Scientist: The target is a WXG100 family type VII secretion target from Paenibacillus.

Target sequence: MSRISLSLGDLRRAVQQCEQLRQRLQHQEQQMKNIYSRLQDWRGESAAELTRKMEAFLQGTTLRIHELDEHKEQLKRYIRKMEEADRREEKRKRAAQW

Starting minibinder: NLRNFTPKQQRRRAKLLSAINALIEFVEQEVESPRKARDFKRRLRRIRRRLRAGASADELAGELEQVAREVGAEA

Backbone model:
Amino acid sequence: MSRISLSLGDLRRAVQQCEQLRQRLQHQEQQMKNIYSRLQDWRGESAAELTRKMEAFLQGTTLRIHELDEHKEQLKRYIRKMEEADRREEKRKRAAQW
Amino acid sequence: NLRNFTPKQQRRRAKLLSAINALIEFVEQEVESPRKARDFKRRLRRIRRRLRAGASADELAGELEQVAREVGAEA
Repeated sequence: MSRISLSLGDLRRAVQQCEQLRQRLQHQEQQMKNIYSRLQDWRGESAAELTRKMEAFLQGTTLRIHELDEHKEQLKRYIRKMEEADRREEKRKRAAQW
Repeated sequence: NLRNFTPKQQRRRAKLLSAINALIEFVEQEVESPRKARDFKRRLRRIRRRLRAGASADELAGELEQVAREVGAEA
């Protein structure tokens, strides 16, 4: 089990990867919304199972996008705390060199 | 092939075409079996060709409904 192996660089890369995934999910969400709209214009109810699966996909994808946004913001807050701690340590090091 | 259709028929045929294309996109995205996905897309493209050639909208709508039900069961 890893103990404390994450660097600021690792966390910044995780934020970037989170944002890339969020953008891919937004694209997929828009594609499915377009598919759903075109099929609804045509049918209404005779493909009910397909419609139910599309609605479930959209609901799940919207929730996951929200979760990624929250996770990304949590990572950013943690990064800010680590950056402030690094600045305080750097000030102590410079003061100690006298 | 719009020359032989009323405005109402043209609108219905346009909706069918859009639905066929949408279902092809859905199959590409959600049907995991490559063999089944290819088979679904082949059937949908055939419906699309017949629609563009002026075949009966009622008959093609029925065929599209059947493919949609099968895709829903598979996906």

All structures and binding effects discussed here are computed predictions, not measurements.

What would you expect from putting A19Y and R69P into the binder in the first round?

Colleague: Expect weaker binding, likely. Binder Ala19, in helix 1, rests against target Trp42, while binder Arg69, in helix 3, grazes target Ser46. The variant has no reliable pose. Tyrosine may crowd the tryptophan, or proline may disrupt its helix. The start remains the working design.

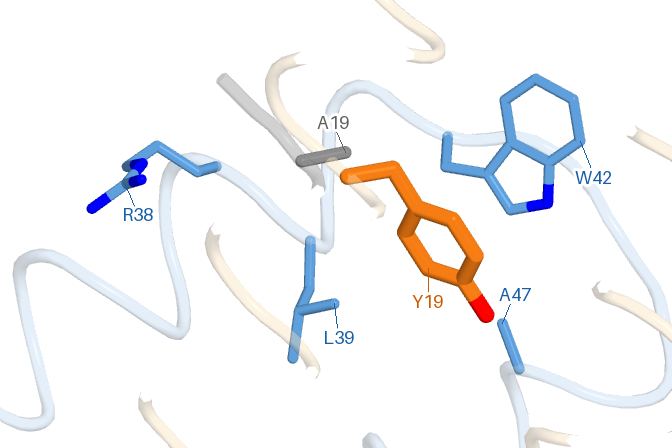
A19Y is shown with the old side chain gray, the new one orange, and target Arg38, Leu39, Trp42 and Ala47 blue. Here and below, any dashes link polar atoms that lie close in one sampled model; a bond that most other predictions lack is treated as absent in the text.

Scientist: Is the S18V, A61L variant a poorer binder than the working design?

Colleague: Yes, it is predicted to be poorer. Binder Ser18 and Ala61 only brush target Arg38 and Trp42, respectively. Larger, greasy replacements may fit badly there, but their placement is too uncertain to tell.

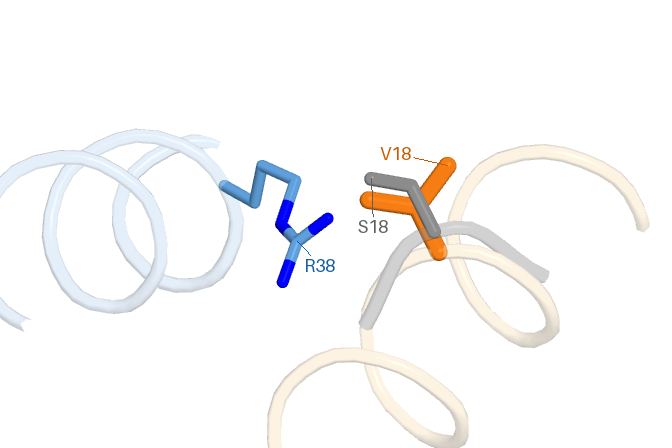
S18V is shown beside target Arg38.

Scientist: Are S18M and A61I together a gain in affinity?

Colleague: No, they reduce predicted affinity. Again no dependable pose emerges. A flexible methionine and a branched isoleucine do not rescue this pair of positions, suggesting that hydrophobic bulk at both is unhelpful.

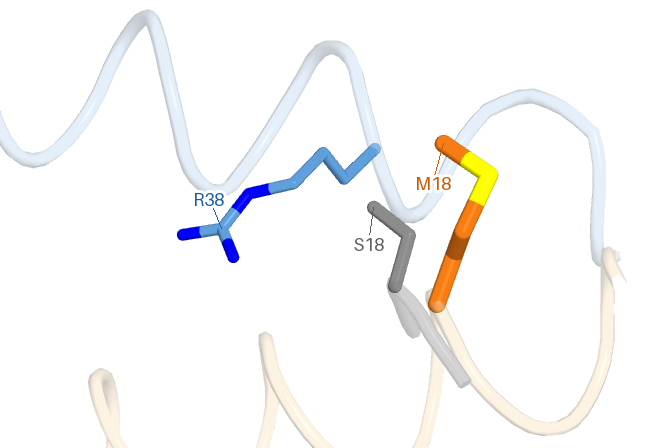
S18M is shown beside target Arg38.

Scientist: What would you expect from A19S with A68V?

Colleague: Expect far weaker binding, with no clear docking arrangement. Serine puts a hydroxyl where binder Ala19 offers target Trp42 a nonpolar methyl, which may be costly. Binder Ala68, just touching target Leu50, also grows, so the blame cannot be assigned.

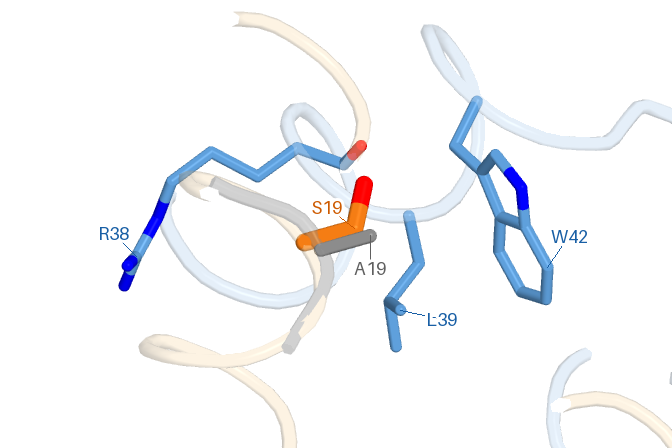
A19S is overlaid on the earlier design's pose, with target Arg38, Leu39 and Trp42.

Scientist: Does L64F with E74A make a poorer binder?

Colleague: No, it is predicted to bind better and becomes the working design. Binder Phe64 keeps leucine's contact with target Trp42, which now also meets binder Ala57 and Ala61 and hydrogen-bonds to binder Glu65. Pairing aromatic rings plausibly seats helix 3 more snugly. Binder position 74 has no lasting target contact before or after, though its contribution cannot be excluded.

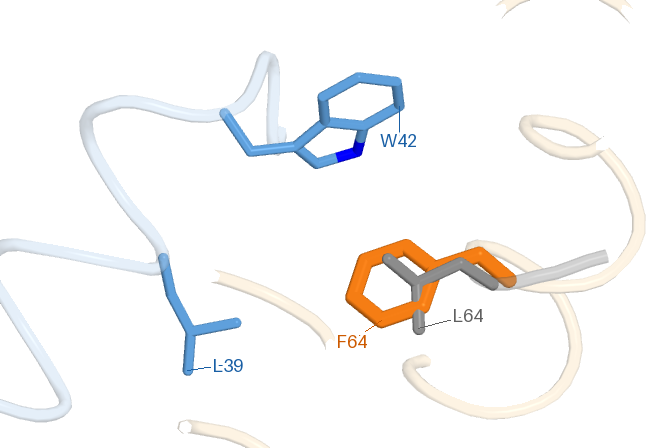
L64F is shown with target Leu39 and Trp42.

Scientist: Do E65D and G72A raise affinity?

Colleague: No, computed affinity is about unchanged, and neither is kept. Binder Asp65 retains the hydrogen bond to target Trp42 but lies against the similarly charged target Glu45. Binder Ala72 retains a backbone hydrogen bond to target Lys53 and adds contact with target Glu49 and Leu50. Repulsion and extra packing may cancel.

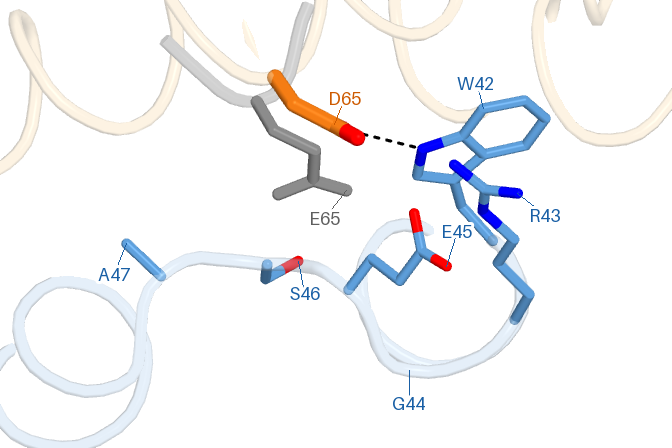
E65D is shown with the target stretch from Trp42 to Ala47.

Scientist: What should happen with R12Q and L23Y?

Colleague: Expect much weaker binding. Binder Arg12 leans on target Trp42, despite the nearby positive charge of target Arg43, and binder Leu23 skims target Leu39 and Leu50. The variant cannot be placed with confidence. Tyrosine may be too large beside those leucines, or arginine's long chain may be missed.

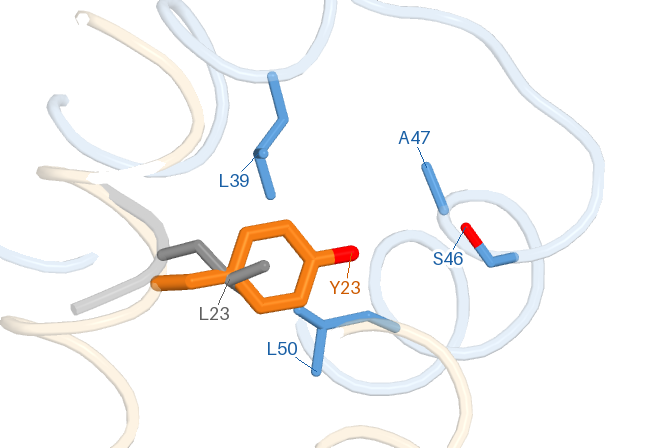
L23Y is shown with target Leu39, Ser46, Ala47 and Leu50.

Scientist: Is the F26N variant a poorer binder?

Colleague: Yes, far poorer in the prediction, and without a settled pose. Binder Phe26 covers a hydrophobic patch of target Met32, Ile35, Leu50 and Met54. Small, polar asparagine presumably cannot fill it. Because this substitution comes alone, it points to the ring as an anchor.

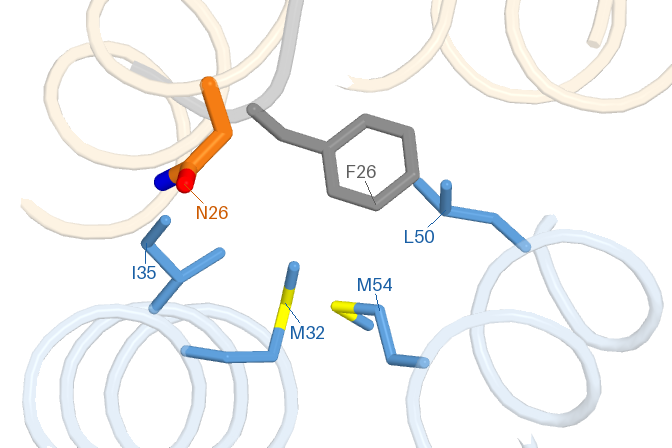
F26N is overlaid on the earlier design's pose, with target Met32, Ile35, Leu50 and Met54.

Scientist: Is A19K with L23F a gain-of-affinity pair?

Colleague: No, modelled affinity falls sharply, and the new contacts are uncertain. Binder Ala19 against target Trp42 gives way to a long, charged chain, and binder Leu23 near target Leu39 and Leu50 to a ring. Both positions appear in earlier losses, hinting at a tight nonpolar fit, though always alongside another substitution.

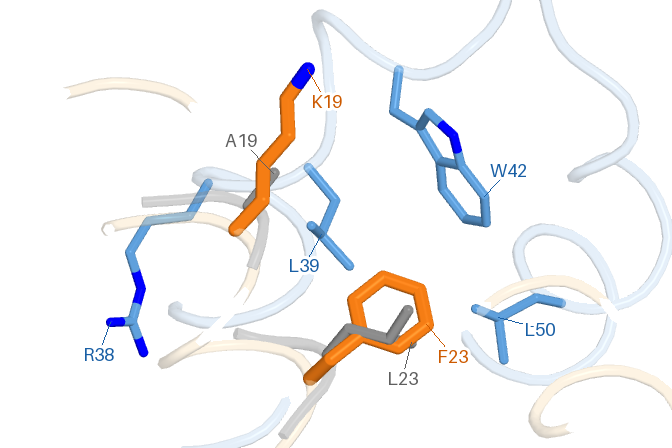
A19K and L23F are shown with target Arg38, Leu39, Trp42 and Leu50.

Scientist: What would you expect from L16P?

Colleague: Expect roughly unchanged binding, so the working design stays. Proline often strains a helix, yet binder Pro16 touches target Trp42 as leucine does. The pose shifts: binder Ser18 and Ala19 engage target Arg38, and binder Ile20 reaches target Trp42. Meanwhile, binder Ala22 and Glu25 leave target Ile35, and that glutamate loses its salt bridge to target Arg38. The trade seems even.

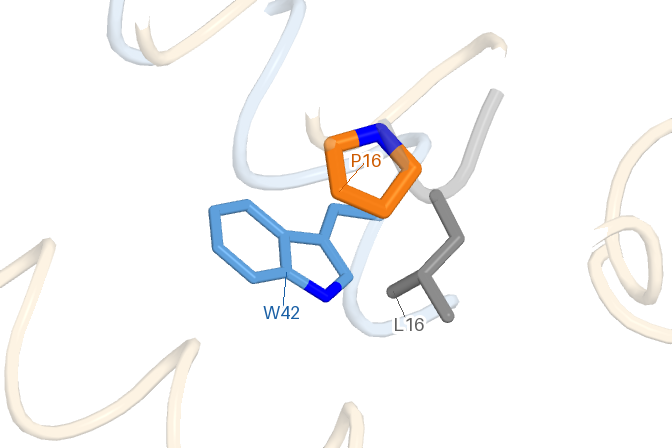
L16P is shown beside target Trp42.

Scientist: Is the L16I, Q29D variant a poorer binder?

Colleague: Yes, it is predicted to be much poorer, and it docks differently. Binder Ile16 still meets target Trp42. Binder Gln29 lightly touches target Gln31, Met32 and Ile35, whereas aspartate holds no steady contact. A short, charged chain may suit that largely nonpolar surface badly, although isoleucine's branching could also matter.

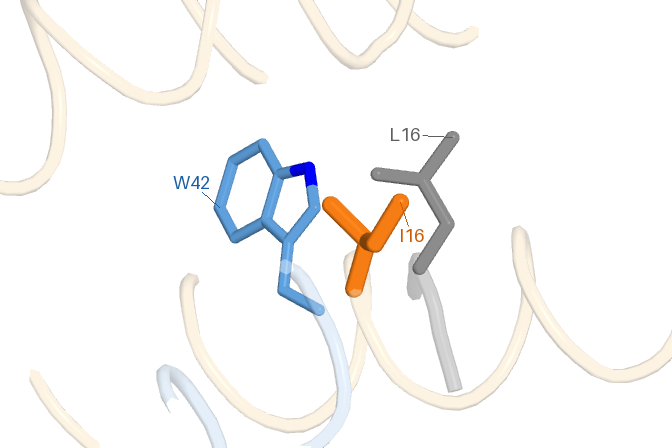
L16I is shown beside target Trp42.

Scientist: Do R12V and E65K improve affinity?

Colleague: No, predicted affinity drops steeply. Binder Arg12 and Glu65 both hold target Trp42, one through packing and the other through a hydrogen bond. Replacing both may loosen that grip, but with no trustworthy pose the cause stays open.

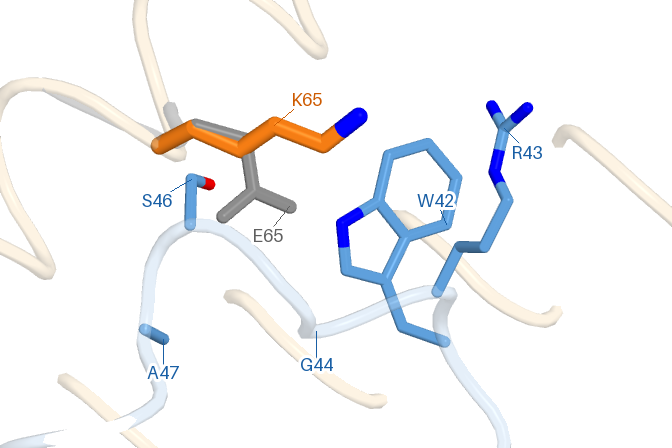
E65K is overlaid on the earlier design's pose, with target Trp42, Arg43, Gly44, Ser46 and Ala47.

Scientist: What would you expect from Q29M?

Colleague: Expect stronger binding, probably, and it joins the working design. Where glutamine makes only glancing contact, binder Met29 nestles against target Gln28, Gln31, Met32 and Phe57. Its flexible, nonpolar chain appears to extend the hydrophobic contact around binder Phe26.

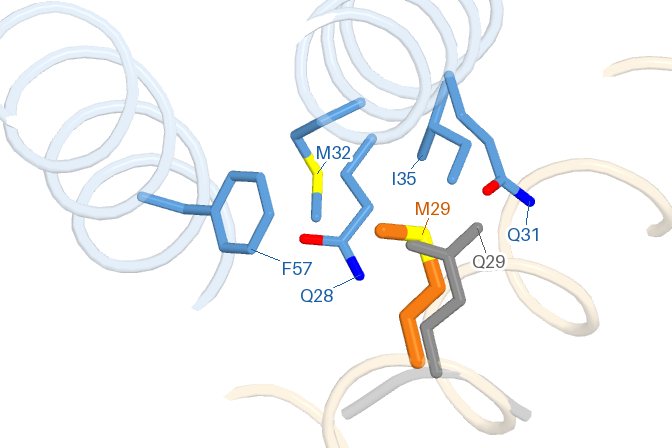
Q29M is shown with target Gln28, Gln31, Met32, Ile35 and Phe57.

Scientist: Does A61D with A68V give a poorer binder?

Colleague: No, an equivalent one by prediction, and neither is carried forward. Binder Asp61 keeps alanine's contact with target Trp42 and adds a salt bridge to target Arg43. Binder Val68 presses on target Ala47, which alanine only grazes. These added contacts do not explain the lack of gain.

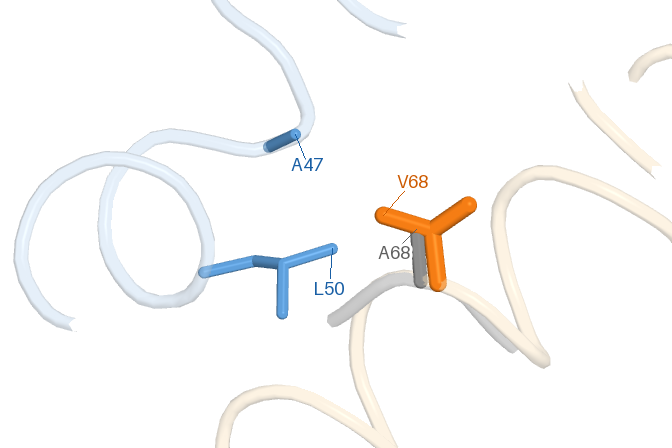
A68V is shown with target Ala47 and Leu50.

Scientist: Are E30M and E65R a gain in affinity?

Colleague: Yes, predicted affinity improves, and both enter the working design. Binder Met30 lies against target Met32 and Phe57 as glutamate does, but without a charge on that greasy surface. Binder Arg65 rests on target Trp42, giving up glutamate's hydrogen bonds to target Trp42 and Ser46 but also its like-charge approach to target Glu45. Binder Ala73 gains a backbone hydrogen bond to target Lys53, while binder Arg12, Ala57 and Ala61 lose contact with the tryptophan. Removing either awkward negative charge could account for the improvement.

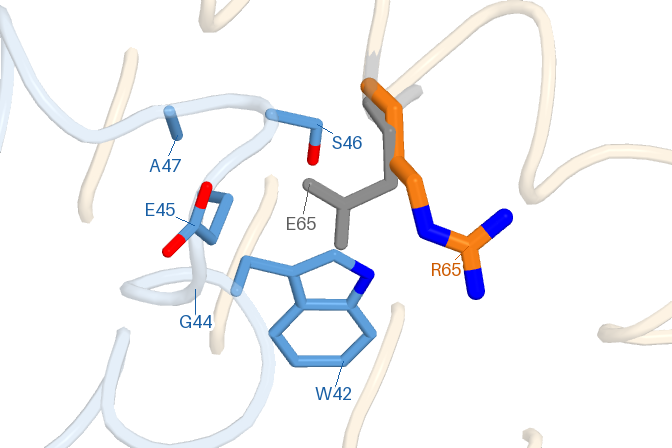
E65R is shown with target Trp42, Gly44, Glu45, Ser46 and Ala47.

Scientist: What would you expect from A22D with R69Q?

Colleague: Expect weaker binding, likely, so both are dropped. Binder Ala22 fits against target Ile35, Arg38 and Leu39. Aspartate loses the isoleucine contact and forms a salt bridge with that arginine, while binder Glu25 loses its own. Binder Gln69 sits closer to target Ser46 and other contacts form, but binder Ala73 loses its bond to target Lys53. The variant may be sacrificing packing merely to swap salt bridges.

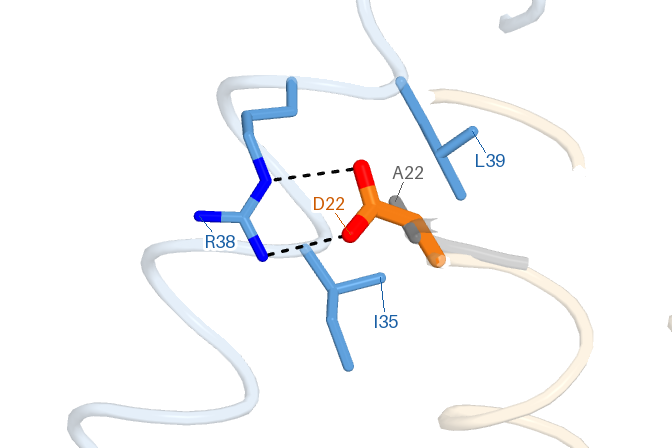
A22D is shown with target Ile35, Arg38 and Leu39.

Scientist: Which design is best overall?

Colleague: The one carrying Q29M, E30M, L64F, E65R and E74A. It is predicted to bind far better than the start, with a confidently modelled interface.

Final sequence: NLRNFTPKQQRRRAKLLSAINALIEFVEMMVESPRKARDFKRRLRRIRRRLRAGASADELAGEFRQVAREVGAAA

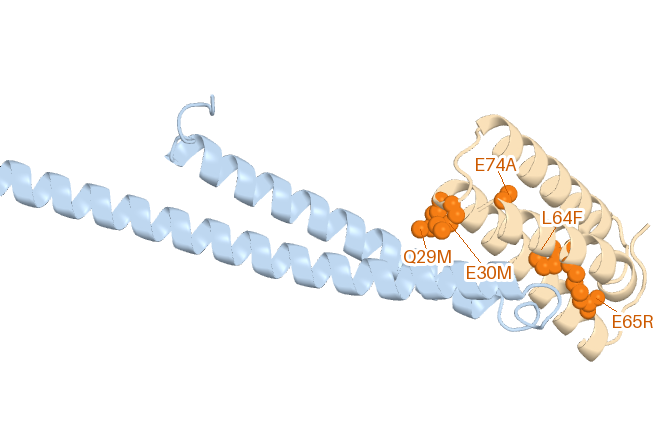
The whole final complex shows the target pale blue, the binder pale orange, and side chains that differ from the start as orange spheres.

Scientist: What does this target want from a binder?

Colleague: The predictions favor covering two nonpolar sites. The target's helical patch of Met32, Ile35, Leu50, Met54 and Phe57 suits an aromatic ring at binder position 26, with leucine at 23 and flexible hydrophobic chains at 29 and probably 30. Target Trp42, in a loop, suits a surround of binder Leu16, Ala19, Phe64 and Arg65, though position 16 tolerates proline. Around these, binder Lys15 and Glu25 form salt bridges with target Asp41 and Arg38, and the binder's C-terminal backbone hydrogen-bonds to target Lys53.

The predictions also favor keeping binder positions 19 and 22 small and nonpolar, and avoiding rings at 23 and short polar chains at 26 and 29. Of these cautions, only the one for position 26 rests on a substitution made alone.